Biochemist: The target is phenol 2-monooxygenase, or possibly one domain of it, and the binder is a 64-residue miniprotein.

Target: MSNYHGDNIFQSIKDMKFEQTISHQCGVTMNDSVEARAIAELMATKPGIKVTYLPAMIRIDGEGKIEFSMPEISEALGREMTPHLFEIFTSTHYGRMVMLDDDTVVLFGDMDAALAYE

Starting binder: MTREELLKKIKDFSEKYGVDFVYNPIEGASSFTANLKGKSKEDKKKILREADEIMELIKKVFLN

Folding the sequences together gives this model.
């Protein structure tokens, strides 16, 4: 049995009343953890990144794109972070989450940013 | 295109390229996750364009 209560993804889309899109923005929500706090503290030092602390959750939001460097996060944690582990620490996201290689996960807020990325 | 045709297109695309489509009701937008490790730069751009086209079809077929 699926974990959703009678809705599939497309039934949920049909029932949604939000027609507004968040232009250019993208973000992740992580459950509060030692790892999530370390990632959030690192990302808060980056220009254009907003970190919001919520009950039991941490939001990281940006415009255009957010680059998550696995080497930088690994250094902040004192142990290895991989794209797979990073995905485990994110509970949801909005935008286009792309695992480019073993070192880089990028979240794109619009397709212009995605297509311009070199 | 019918809803059934779009769902098949989504399934086939996801199986071929490893792209998962999600609707985020909190943000009111469609999103996807793509694992593009090992793809050429040109293939990455092609896959991202096609994924975004599918997101637009989802809007037309299910949201309008």
């Amino acid at each position: 049995m699926s974990n959703y209560h009678g809705d599939n993804i497309f039934q949920s889309i049909k029932d949604m009343k939000f027609e507004q899109t968040i232009s250019h923005q993208c973000g992740v929500t992580m459950n509060d953890s030692v790892e999530a706090r370390a990632i959030a503290e690192l990302m808060a030092t980056k220009p254009g990144i907003k970190v919001t602390y919520l009950p039991a959750m941490i939001r990281i939001d940006g415009e255009g794109k957010i680059e998550f460097s696995m080497p930088e996060i690994s250094e902040a944690l004192g142990r290895e972070m991989t794209p797979h582990l990073f995905e485990i620490f994110t509970s949801t996201h909005y935008g286009r989450m792309v695992m480019l290689d073993d070192d880089t996960v990028v979240l794109f807020g619009d397709m212009d940013a995605a297509l311009a990325y070199e | 295109m019918t809803r059934e045709e779009l769902l098949k297109k989504i399934k086939d695309f996801s199986e071929k390229y490893g792209v998962d489509f999600v609707y985020n009701p909190i943000e009111g937008a469609s999103s996807f996750t793509a694992n593009l490790k090992g793809k050429s730069k040109e293939d990455k751009k092609k896959i991202l364009r096609e994924a975004d086209e599918i997101m637009e079809l989802i809007k037309k077929v299910f949201l309008n």

Where is the site?

Structural biologist: The binder's second strand pairs with a target strand around M97, while its second helix meets target F10, M111 and L115. All structures and outcomes here are computed, not measured.

Biochemist: In round one, the binder takes R to W at position 3, E to R at position 27 and K to N at position 45. What happens?

Structural biologist: Binder R3 has no steady partner, E27 grazes target Q20, and K45 rests on target L115. Predicted affinity is lower. No reliable pose emerges, so the cause is unclear.

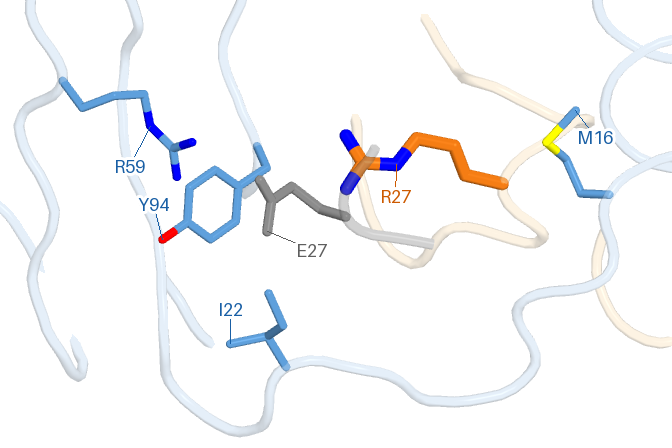
E to R at position 27, overlaid near target R59 and Y94, with the old side chain gray, the new orange and target residues blue. Throughout, dashed lines are the polar contacts of just the one model drawn; the description keeps to bonds found in a majority of the models.

Biochemist: And L to I at position 36?

Structural biologist: L36 lies against target V98 and pairs backbones with target M99. The calculation disfavors the substitution and cannot place the binder reliably. Branching nearer the backbone may spoil the fit.

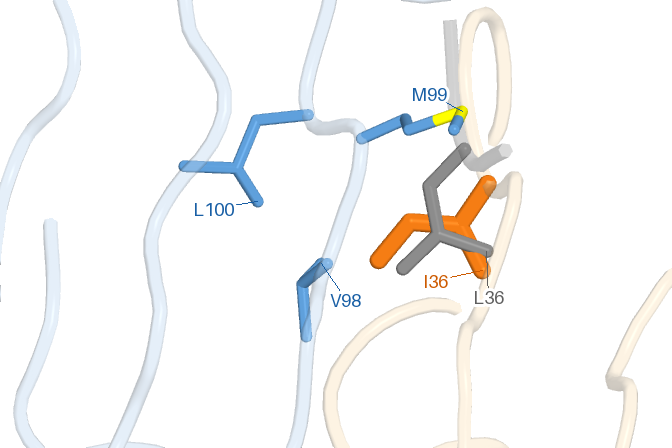
L to I at position 36, near target V98, M99 and L100.

Biochemist: What about Y to F at position 23, T to L at position 33 and D to E at position 52?

Structural biologist: Y23 touches target I13, T33 touches target M97, and D52 contacts target M111 and salt-bridges target R96. Predicted affinity is about unchanged, so the start remains the incumbent, our best so far. In a shifted pose, F23 loses its contact, L33 adds target E87 and M99, and E52 keeps both partners. Gains and losses may cancel.

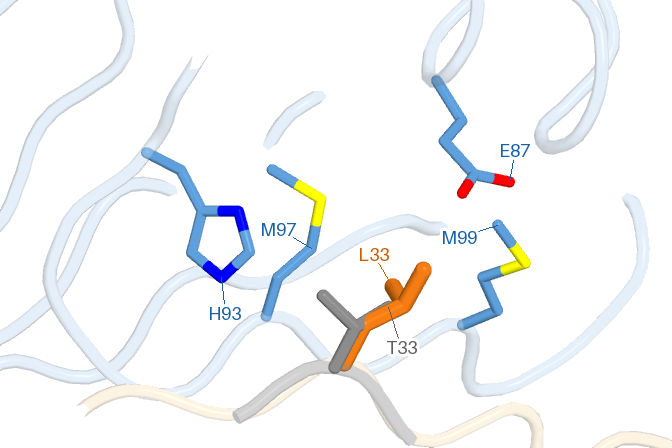
T to L at position 33, near target E87, M97 and M99.

Biochemist: R to L at position 3, I to N at position 58 and F to I at position 62?

Structural biologist: R3 has no partner, while I58 and F62 both lean on target F10. The variant is a far poorer predicted binder, with no dependable pose. A polar residue and a smaller one probably weaken that hydrophobic patch.

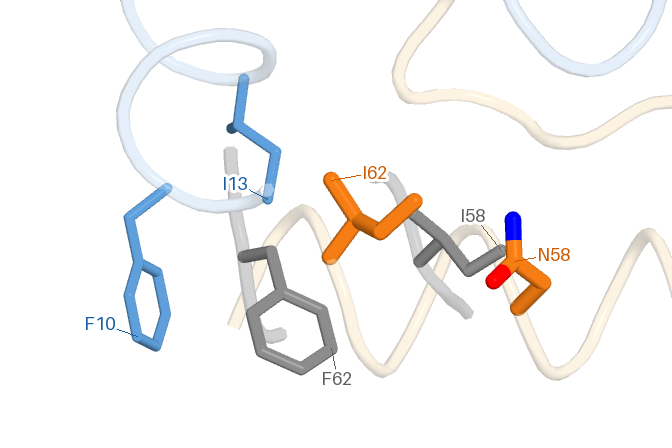
I to N at position 58 and F to I at position 62, near target F10 and I13.

Biochemist: F to V at position 32?

Structural biologist: F32 lies against target R96, and its backbone hydrogen-bonds to target H93 and M97. Predicted affinity is much lower, and the pose is uncertain. Valine is probably too small to replace the ring.

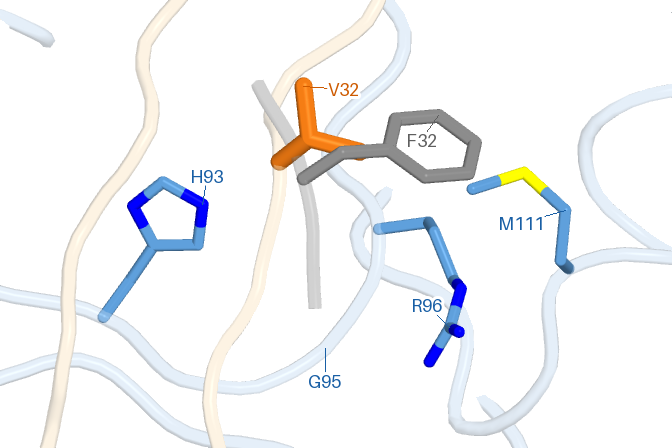
F to V at position 32, near target H93 and R96.

Biochemist: V to S at position 22, G to K at position 28 and K to E at position 45?

Structural biologist: V22 brushes target I9, G28 has no steady partner, and K45 touches target L115. The calculation strongly favors this variant, making it the incumbent. S22 and K28 make no lasting contact, E45 stays on L115, and binder F32 gains a backbone hydrogen bond with target G95. Better strand pairing may help, but no single substitution can be credited.

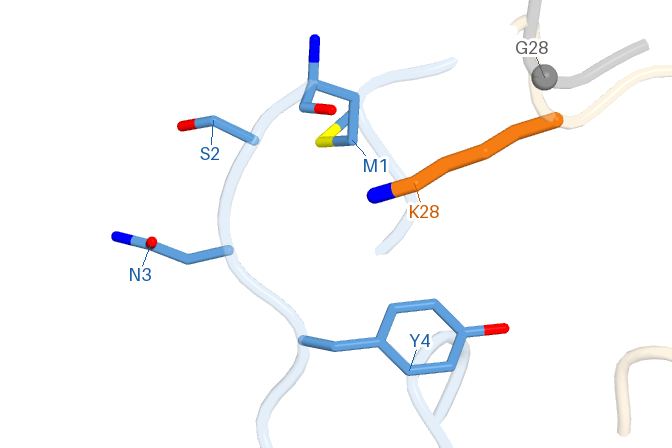
G to K at position 28, overlaid near target M1, S2, N3 and Y4.

Biochemist: On that incumbent, F to H at position 32, K to E at position 37 and L to Y at position 48?

Structural biologist: F32 sits on target R96, K37 salt-bridges target D102, and L48 skims target V98, M111 and A114. By the model, binding is far less likely, and no pose is convincing. Ring polarity, charge repulsion or crowding could each contribute.

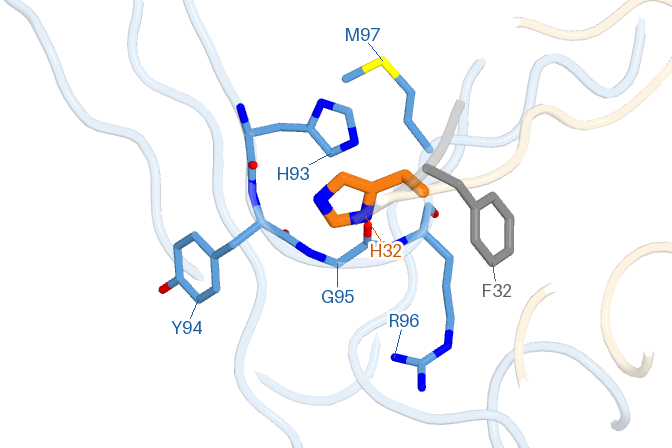
F to H at position 32, overlaid near target H93 and R96.

Biochemist: F to M at position 32?

Structural biologist: Besides touching R96, F32 bonds through its backbone to target H93, G95 and M97. Methionine is strongly disfavored by the calculation. Those contacts survive, but the pose shifts. Despite gains elsewhere, binder T33 leaves target M97, R49 leaves target L115, and K37 loses its backbone bond to target M99. The ring may keep the strand seated.

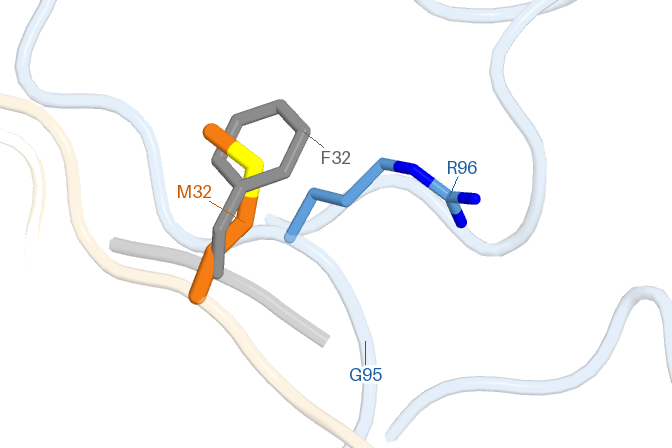
F to M at position 32, overlaid near target G95 and R96.

Biochemist: That substitution again, with T to F at position 33 and L to M at position 63?

Structural biologist: F32 and T33 contact target R96 and M97 respectively; L63 has no regular partner. Predicted affinity is far lower, with no settled pose. Losing F32 could be explanation enough.

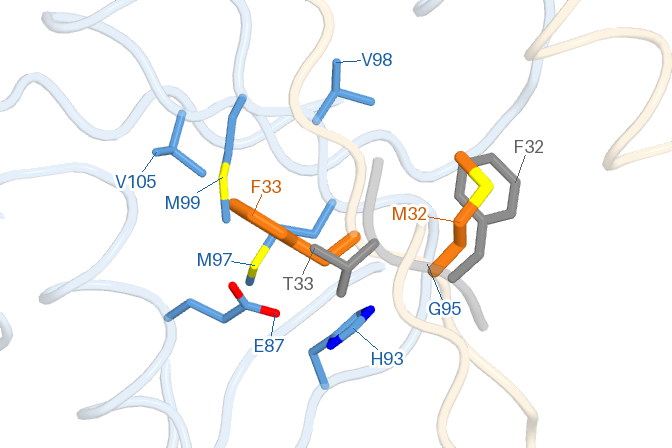
F to M at position 32 and T to F at position 33, overlaid near target H93, M97 and M99.

Biochemist: S to I at position 30?

Structural biologist: S30 has no steady contact. The variant is a better predicted binder and becomes the incumbent. I30 reaches target F18, and binder Y23 gains target M16, K17 and F18, although binder M55 leaves target R96. The added hydrophobic surface probably helps hold this target loop.

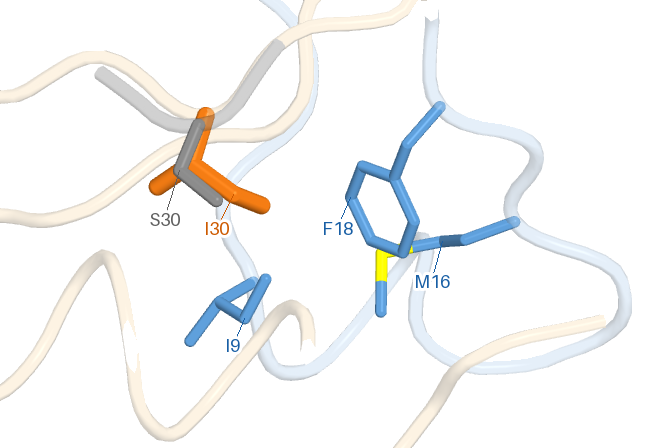
S to I at position 30, overlaid near target I9, M16 and F18.

Biochemist: N to K at position 24, K to Y at position 28 and F to D at position 32?

Structural biologist: N24 hydrogen-bonds to target H93's backbone, K28 now engages target F18 and E19, and F32 covers target R96. This variant is much less likely to bind, by the model, and its placement is unresolved. Earlier rounds make the missing ring a suspect.

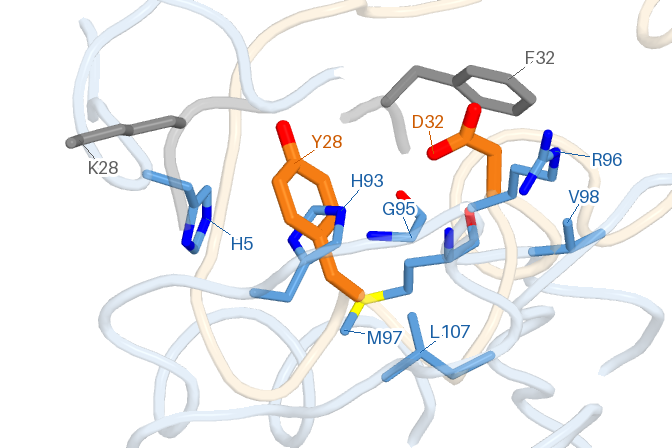
K to Y at position 28 and F to D at position 32, overlaid near target H5, H93 and R96.

Biochemist: K to R at position 28, S to A at position 31 and F to Y at position 32?

Structural biologist: K28 salt-bridges target E19, S31 touches target H93 and Y94, and F32 meets target R96. Predicted affinity is higher, and all three carry forward. R28 adds target K17 but loses the salt bridge, A31 keeps its packing but loses a hydrogen bond to H93, and Y32 preserves phenylalanine's contacts. These changes don't clearly explain the gain.

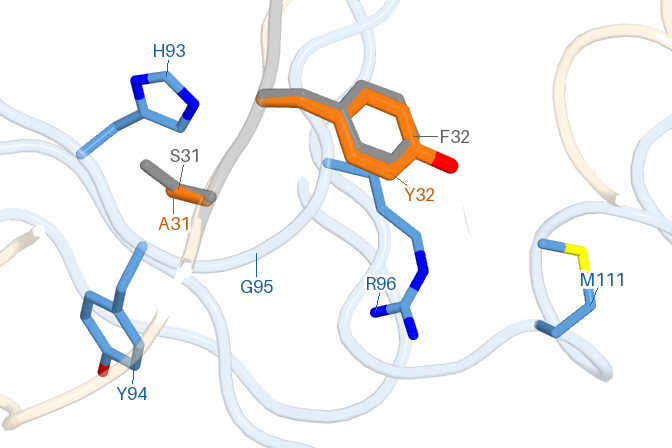
S to A at position 31 and F to Y at position 32, near target H93, Y94 and R96.

Biochemist: L to M at position 7, T to W at position 33 and N to G at position 35?

Structural biologist: The originals touch target F10, M97 and M99, respectively. The result is a much poorer predicted binder, lacking a trustworthy pose. Tryptophan might crowd the paired strands, and glycine might loosen them.

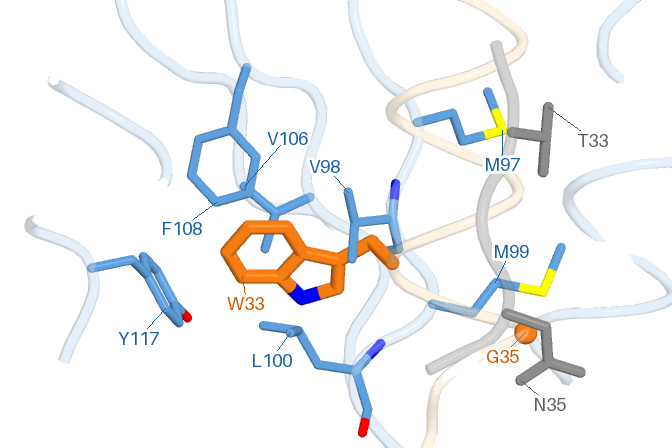
T to W at position 33 and N to G at position 35, overlaid near target M97 and M99.

Biochemist: F to P at position 21, E to Q at position 27 and A to K at position 31?

Structural biologist: F21 contacts target I9, E27 now salt-bridges target R59, and A31 nestles against target H93 and Y94. The calculation heavily disfavors this set and finds no firm pose. Proline may distort the first strand, glutamine removes a charge, and lysine may not fit.

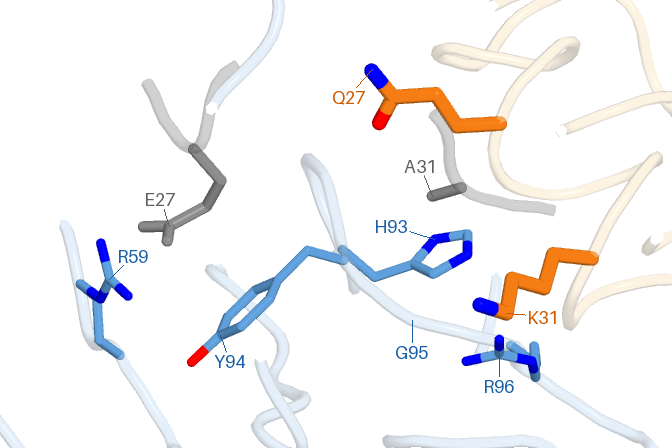
E to Q at position 27 and A to K at position 31, overlaid near target R59, H93 and Y94.

Biochemist: N to D at position 24, T to S at position 33 and D to L at position 52?

Structural biologist: N24 bonds to target H93's backbone, T33 touches target M97, and D52 pairs with target R96. Predicted affinity is far lower. Without a clear pose the reason is tentative, but leucine cannot keep that salt bridge.

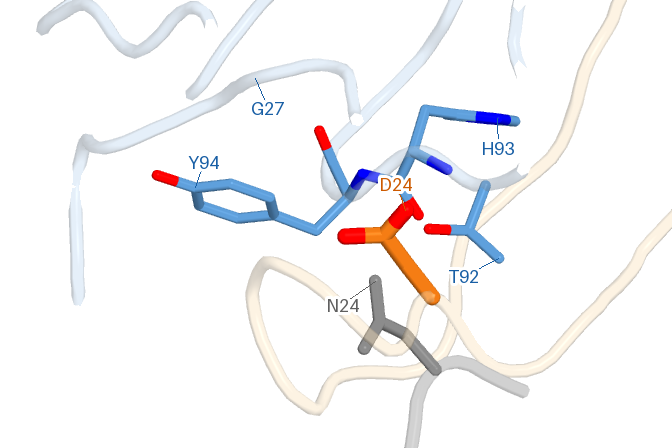
N to D at position 24, overlaid near target T92, H93 and Y94.

Biochemist: F to Y at position 21, E to R at position 45 and I to M at position 58?

Structural biologist: F21 meets target I9, E45 meets target L115, and I58 now grazes target M16 and F18. By the model, the variant is less likely to bind. Y21 and R45 keep their partners, M58 reaches I9, and binder K41 salt-bridges target E118. However, binder Y23, R28 and F62 lose packing against target K17, F18 and M16, respectively, which may outweigh those gains.

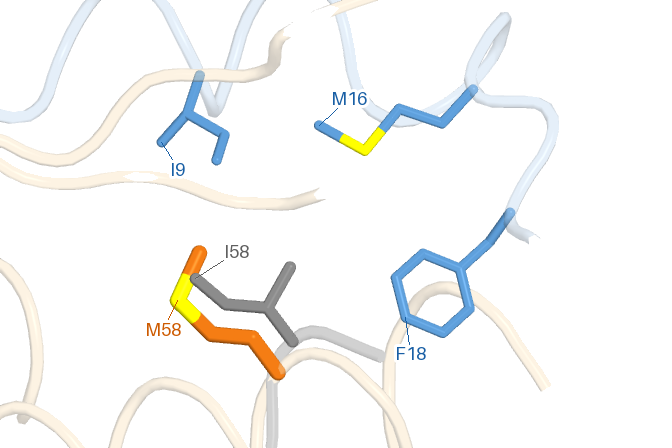
I to M at position 58, near target I9, M16 and F18.

Biochemist: Which design is best overall?

Structural biologist: The incumbent from round twelve, a far better predicted binder than the start. It carries S22, R28, I30, A31, Y32 and E45.

Final binder: MTREELLKKIKDFSEKYGVDFSYNPIERAIAYTANLKGKSKEDKEKILREADEIMELIKKVFLN

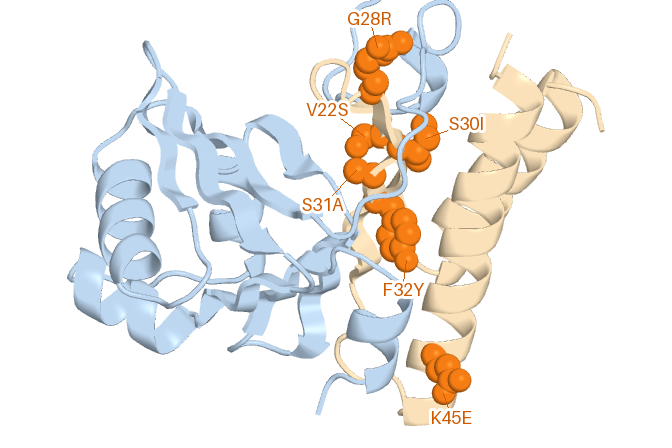
The final complex, with the target pale blue, the binder pale orange and side chains that differ from the start as orange spheres.

Biochemist: So what does this target want?

Structural biologist: The predictions favor binder residues 32 to 37 pairing backbones with target G95 to M99, with phenylalanine or tyrosine at 32 and leucine over isoleucine at 36. They also favor hydrophobic isoleucine at 30, against target F18.

Combined substitutions suggest, less firmly, a small residue at binder position 31, asparagine at 24, hydrophobic residues at 21, 58 and 62, and glutamate at 45. They likewise support keeping binder E27, K37 and D52 opposite target R59, D102 and R96. Above all, the predictions argue against giving up the six-membered aromatic ring at position 32.